The target was a plasmid stabilization system protein from Bacteroidaceae. Its binding site was a mostly helical surface bordered by a short stretch of strand, and the binder was a nanobody (VHH). All structures and binding outcomes below were predicted from modelled interfaces, and none was measured.

Target sequence: MGTLNIVVRKRALSTIQKVAEWYMCEVNNTAAQHFVDDVYNVISTLSHSPFIGLLDEQYSTSKNKYYSFLLHPKYRIVYRFTKSTLYIVAIRATMMKQH

Starting binder sequence: QVQLQESGGGLVQPGGSLRLSCAASGFTIDTFIMSWVRQAPGEGREWVSSIFGVFGRTYYDDSVKGRFTIARDNVKNTLYLLMDSLKSDDTAVYYCTTYLISSSGPLFLKVWGQGTQVTVSS

Residues were numbered sequentially along each chain, not by an antibody scheme. In the starting model, the binder's CDR1 met target Leu13 and Gln17, while CDR2 and framework Trp47 covered the surface around target Glu21 and Met24. CDR3 reached a largely hydrophobic patch that included target Ile6, Val8, Val36, Tyr40 and Ile43. Each mutant carried one or more swaps in the binder and was built on, and compared with, the running best, initially the starting design.

## Mutant 1: F52L/L107V

F52L/L107V was predicted to be a far worse binder. In the starting binder, CDR2 Phe52 lay against target Ala20, Glu21 and Met24, and CDR3 Leu107 against target Ile6, Tyr40, Ile43 and Ser44. The mutant could not be placed reliably on the target. Both swaps kept hydrophobic character but reduced size, so poorer filling of the interface was a plausible cause, although neither could be blamed individually.

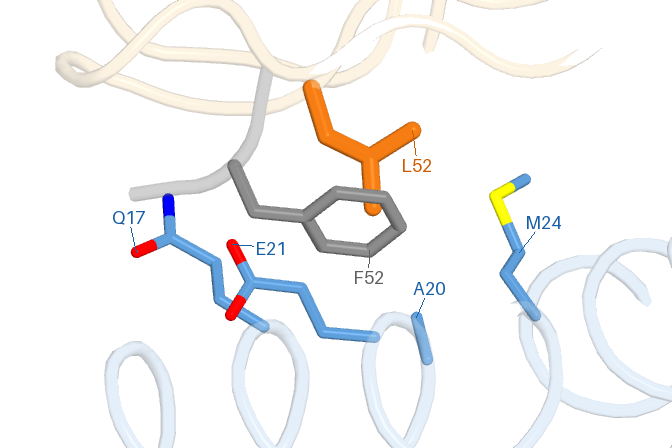
The F52L swap with target Gln17, Ala20, Glu21 and Met24, showing the old side chain in gray, the new one in orange and target residues in blue. Each close-up shows one of several predicted models, with close polar atoms joined by dashes; a bond that most other predictions lack is treated as absent in the text.

## Mutant 2: S103P/S104T

Predicted binding improved with S103P/S104T, and this mutant became the running best. In CDR3, Ser103 had grazed target Ile6 and Val7, whereas Pro103 made no lasting contact. Binder position 104 had no steady partner as either serine or threonine. The contacts therefore did not explain the gain, which may have come from a change in the loop's preferred shape.

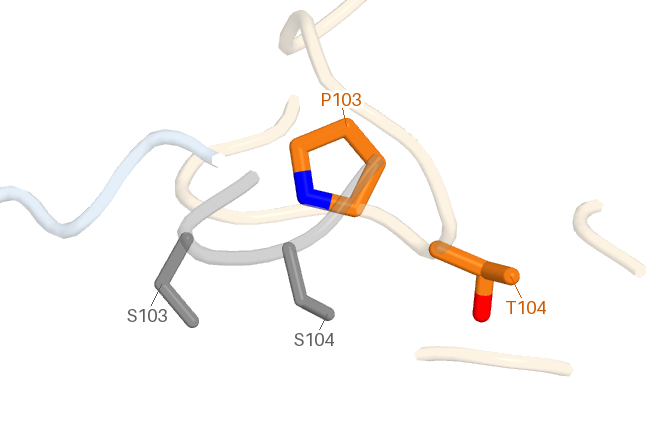
The S103P/S104T swaps, with the old binder laid onto the new pose and no target residue near enough to draw.

## Mutant 3: P106I/F108V

In the P106I/F108V mutant, the binder's modelled hold on the target was weaker, and the swaps were dropped. CDR3 Pro106 had rested on target Thr3, a contact that isoleucine did not keep. Binder Phe108 had packed against target Tyr40 and Ile43, whereas valine only brushed Tyr40. A short side chain probably could not reach as far as the ring, but either swap could have caused the decline.

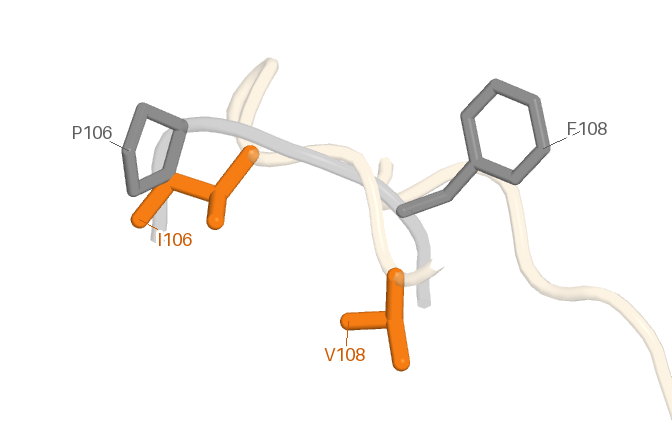
The P106I/F108V swaps, with the old binder laid onto the new pose and no target residue within drawing range.

## Mutant 4: S50I/P106L

With S50I/P106L, the predicted interaction was severely undermined, and the running best stood. CDR2 Ser50 had lightly touched target Met24, and binder Pro106 had contacted target Thr3. The mutant gave no dependable pose. Isoleucine may have crowded a space suited to serine, or the loss of proline may have altered CDR3.

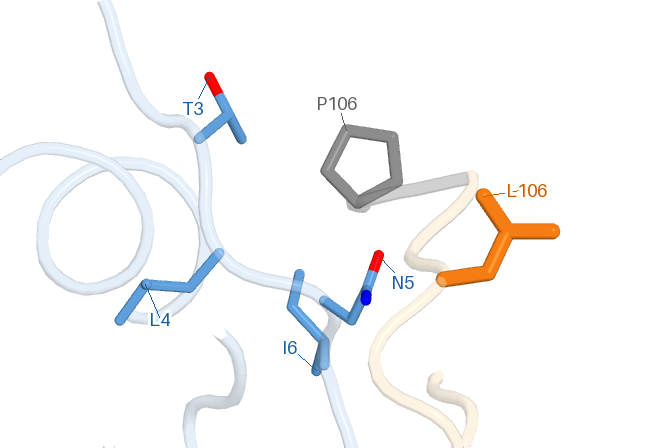
The P106L swap with target Thr3, Leu4, Asn5 and Ile6, the mutant laid onto the earlier design's pose.

## Mutant 5: S50H/P106V

Under S50H/P106V, computed affinity for the target fell sharply, and neither swap was kept. Again no trustworthy complex emerged, so the fate of the contacts with target Met24 and Thr3 was unknown. Histidine, like isoleucine, is much larger than serine, which was consistent with limited room at binder position 50. Both had been paired with a replacement of binder Pro106, however, leaving that reading tentative.

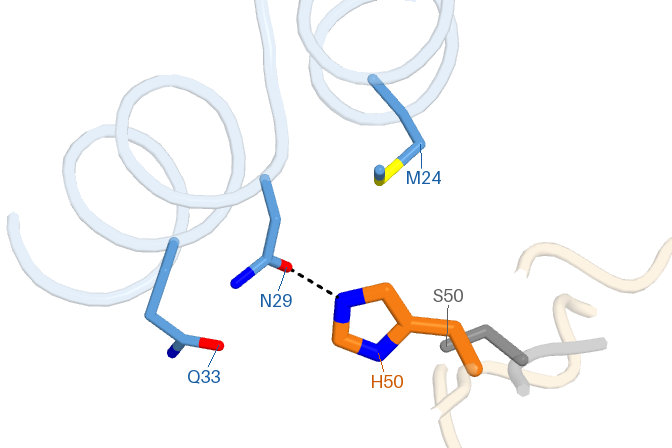
The S50H swap with target Met24, Asn29 and Gln33.

## Mutant 6: T31S/F52M

T31S/F52M was expected to bind far worse and was set aside. The backbone of CDR1 Thr31 had hydrogen-bonded to target Gln17, and binder Phe52 had covered target Ala20, Glu21 and Met24. The mutant's position on the target was uncertain. Serine could in principle keep a backbone bond, so suspicion fell on the loss of the flat aromatic ring, a feature shared with mutant 1 but isolated in neither.

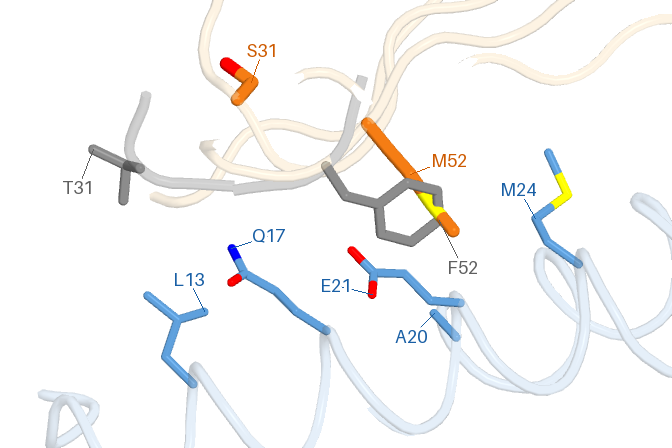
The T31S/F52M swaps with target Leu13, Gln17, Ala20, Glu21 and Met24.

## Mutant 7: S102Q/L107Y

Predicted binding worsened with S102Q/L107Y, leaving the running best in place. CDR3 position 102 only skimmed target Ile6, as either serine or glutamine. Binder Leu107 had lain against target Ile6 and Tyr40, whereas Tyr107 found no stable partner. The larger side chains may have been harder for the loop to accommodate, but their effects could not be separated.

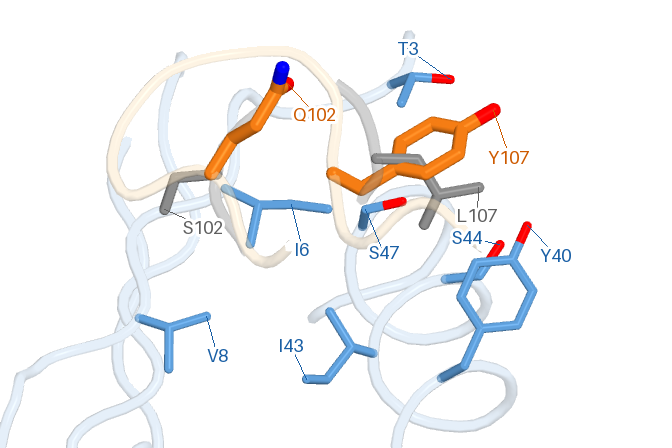
The S102Q/L107Y swaps with target residues including Ile6, Val8, Tyr40 and Ile43.

## Mutant 8: L109K

In the L109K mutant, the binder's computed hold was about the same, and the running best did not change. CDR3 Leu109 had scarcely reached target Tyr40, while lysine lay against both Tyr40 and the acidic Asp37. Elsewhere, binder Tyr99 gained contact with target Gln33, binder Ile101 met target Ile16, and binder Pro103 formed a backbone-to-backbone hydrogen bond with target Val8. Binder Phe108 lost its packing against target Tyr40, which may have offset these additions.

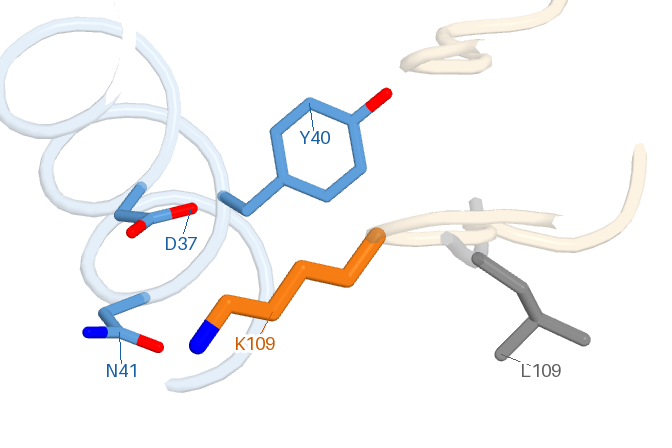
The L109K swap with target Asp37, Tyr40 and Asn41.

## Mutant 9: P106Y

Owing to P106Y, the modelled interaction was undermined, and proline was retained. In place of proline's contact with target Thr3, binder Tyr106 packed against target Val7 and formed a main-chain hydrogen bond with the backbone of target Ile6. These new contacts did not account for the decline. Every mutant lacking Pro106 had fared worse, suggesting that its ring held CDR3 in a useful shape.

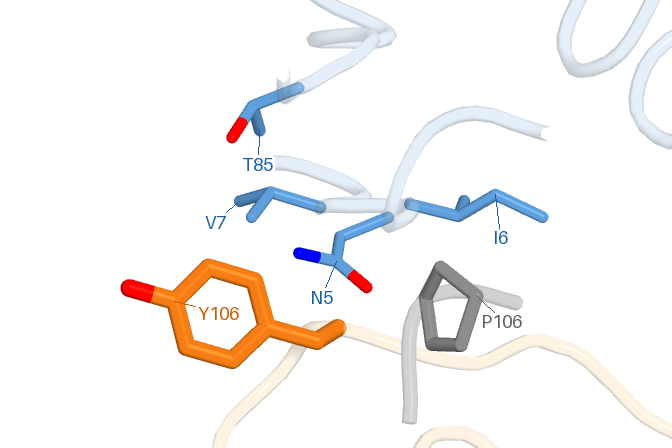
The P106Y swap with target Asn5, Ile6, Val7 and Thr85, the old binder laid onto the new pose.

## Mutant 10: L107P

Under L107P, predicted affinity held roughly steady, and the swap was not adopted. Binder Leu107 had contacted target Ile6 and Tyr40, and proline made no persistent contact in its place. That packing was apparently dispensable, or proline compensated through loop shape. Loss of the leucine contacts alone was therefore a doubtful explanation for mutants 1 and 7.

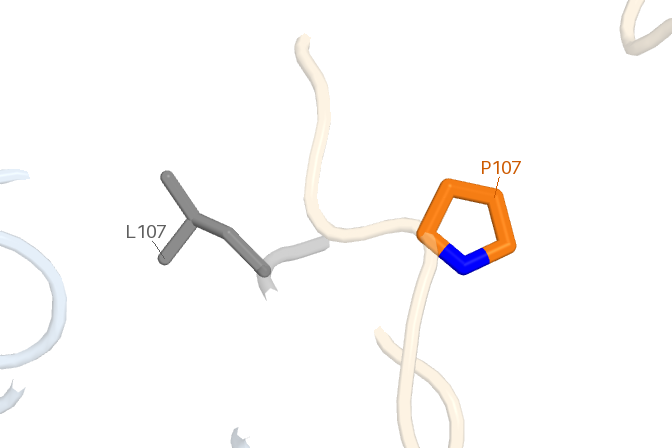
The L107P swap, with the old binder laid onto the new pose and no target residue close enough to show.

## Mutant 11: Y99L

Y99L was computed to be a far worse binder and was discarded. CDR3 Tyr99 had spanned target Val36, Asp37 and Tyr40 and hydrogen-bonded to Asp37. Leucine kept only the contact with Val36. This part of the target helix appeared to favor both features of tyrosine: a broad ring for the nonpolar surface and a hydroxyl for the neighboring carboxylate.

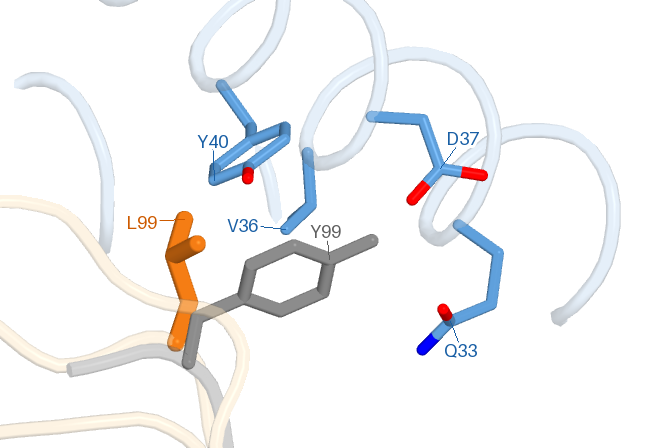
The Y99L swap with target Gln33, Val36, Asp37 and Tyr40.

## Mutant 12: F55S

Predicted binding improved with F55S, which joined S103P/S104T in the running best. CDR2 Phe55 had made no consistent contact, whereas serine hydrogen-bonded to target Glu21. The adjacent binder Val54 also gained packing and a backbone hydrogen bond with target Gln17. Replacing an unengaged ring with a small hydrogen-bond donor probably let the loop settle closer to the polar side of the helix.

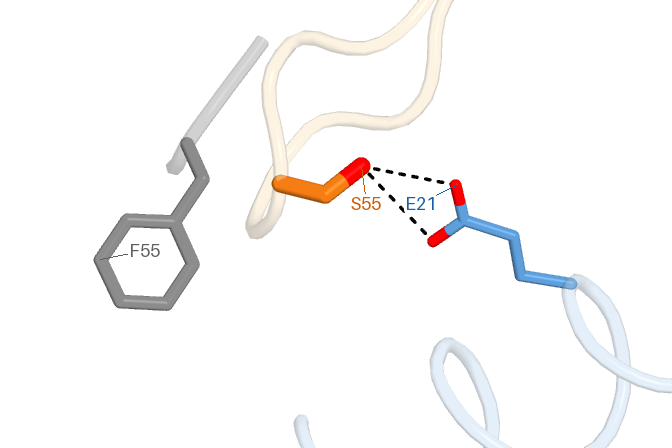
The F55S swap with target Glu21.

## Mutant 13: Y59N

In the Y59N mutant, the binder's predicted hold was much weaker, so tyrosine stayed. CDR2 Tyr59 had hydrogen-bonded to target Glu21 and lain across Glu21, Met24 and Cys25. Asparagine still touched target Met24 and bonded to its backbone, but lost the other partners. The shorter side chain's new hydrogen bond was apparently a poor substitute for tyrosine's reach and surface.

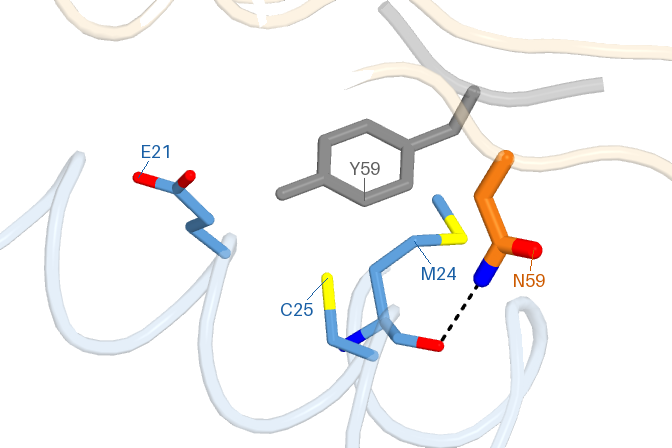
The Y59N swap with target Glu21, Met24 and Cys25.

## Mutant 14: T31Q/Y59I

With T31Q/Y59I, the computed interaction was badly undermined, and the pair was rejected. No reliable pose showed whether binder position 31 kept its backbone bond to target Gln17. Isoleucine at binder position 59 lacked both the hydroxyl for target Glu21 and the ring that had covered Met24 and Cys25. Given mutant 13, losing tyrosine may have been sufficient, although T31Q could also have contributed.

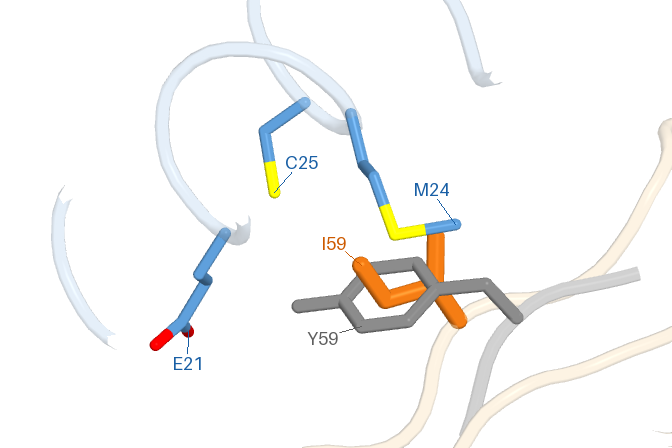
The Y59I swap with target Glu21, Met24 and Cys25.

## Mutant 15: V54L

Under V54L, expected affinity stayed about level, and valine was kept. Both residues at this CDR2 position packed against target Ser14 and Gln17 and made a backbone hydrogen bond to Gln17. The larger leucine reached no new partner, consistent with the neutral result.

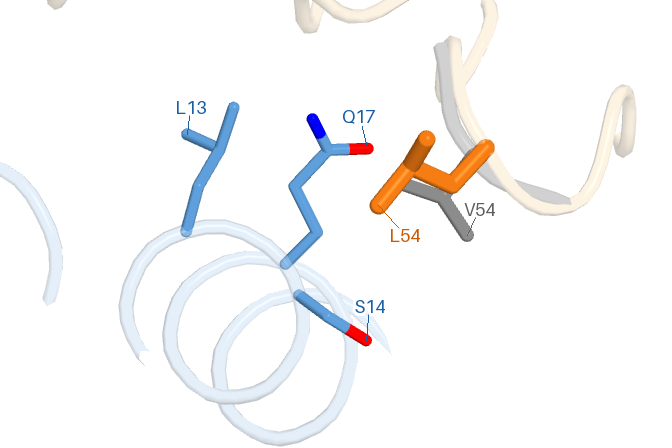
The V54L swap with target Leu13, Ser14 and Gln17.

## Mutant 16: G53A

G53A was predicted to be a roughly neutral change and was not carried forward. The backbone hydrogen bond from this CDR2 position to target Gln17 survived, although binder Tyr99 lost its packing against target Asp37. The loop seemed to have room for a methyl group without benefiting from it.

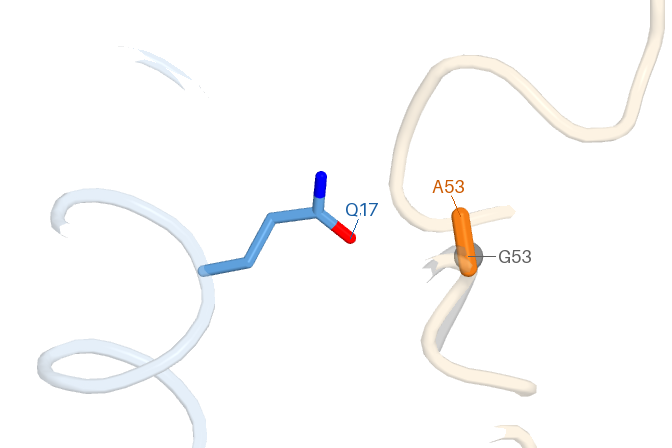
The G53A swap with target Gln17.

## Mutant 17: P103G/L109K

Modelled binding improved with P103G/L109K, making this the running best. In CDR3, Gly103 grazed target Ile6 and Val7 as proline had, and Lys109 lightly touched target Tyr40 where leucine had lacked a steady contact. These small differences did not explain the gain. L109K alone had been neutral before F55S was present, so the benefit could have come from glycine's flexibility, from lysine in its new setting, or from the combination.

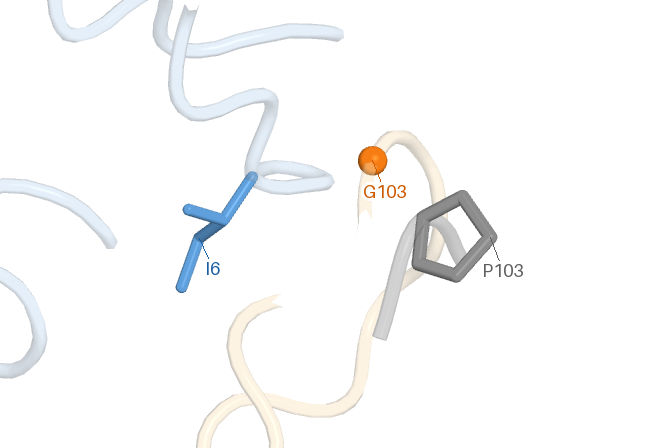
The P103G swap with target Ile6.

## Mutant 18: V54R

In the V54R mutant, the binder's predicted hold was essentially unchanged, and the swap was not taken up. Binder Arg54 preserved valine's packing against target Ser14 and Gln17 and the backbone bond to Gln17, and added a hydrogen bond to Ser14. The cost of ordering and desolvating a long, charged side chain may have cancelled that addition.

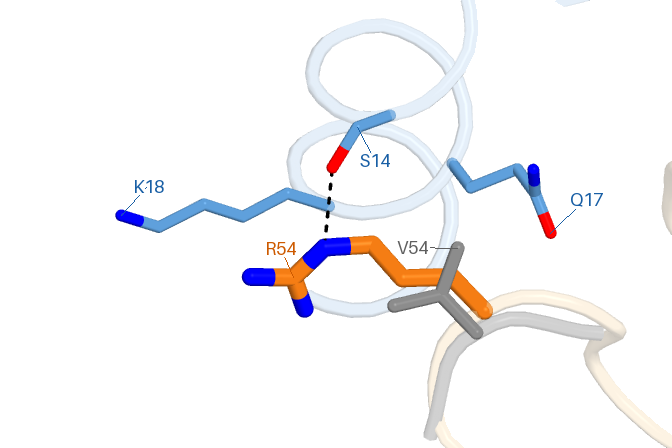
The V54R swap with target Ser14, Gln17 and Lys18.

## Best design and target preferences

Mutant 17 was the best of the series. It differed from the start by F55S/S103G/S104T/L109K, was predicted to bind far better, and had a confidently modelled interface.

Final binder sequence: QVQLQESGGGLVQPGGSLRLSCAASGFTIDTFIMSWVRQAPGEGREWVSSIFGVSGRTYYDDSVKGRFTIARDNVKNTLYLLMDSLKSDDTAVYYCTTYLISGTGPLFKKVWGQGTQVTVSS

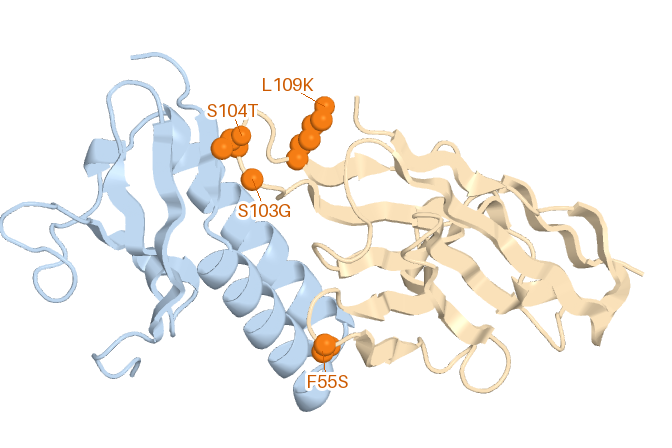
The whole final complex, with the target in pale blue, the binder in pale orange and side chains that differ from the start as orange spheres.

The predictions favored aromatic side chains laid over the target's helices, with polar groups meeting its acidic residues. The clearest cases were binder Tyr59, at target Glu21, Met24 and Cys25, and binder Tyr99, at target Val36, Asp37 and Tyr40. Binder Phe52, over target Ala20, Glu21 and Met24, and binder Phe108, against target Tyr40 and Ile43, also appeared worth keeping, although the evidence came from paired swaps. Binder Phe32, Trp47 and Ile101 supplied further packing, and binder Arg57 formed a salt bridge with target Glu21, but none was varied.

In the binder's CDR2, the predictions preferred a small polar serine to phenylalanine at position 55. Positions 53 and 54 bonded to target Gln17 through their backbones and tolerated the swaps tried. In CDR3, the favored combination was Gly103, Thr104, Pro106 and Lys109, possibly for its loop shape. The models argued against replacing the interface aromatics with smaller or nonaromatic residues, removing Pro106 and, less certainly, enlarging Ser50. An added contact or hydrogen bond did not by itself ensure better predicted binding.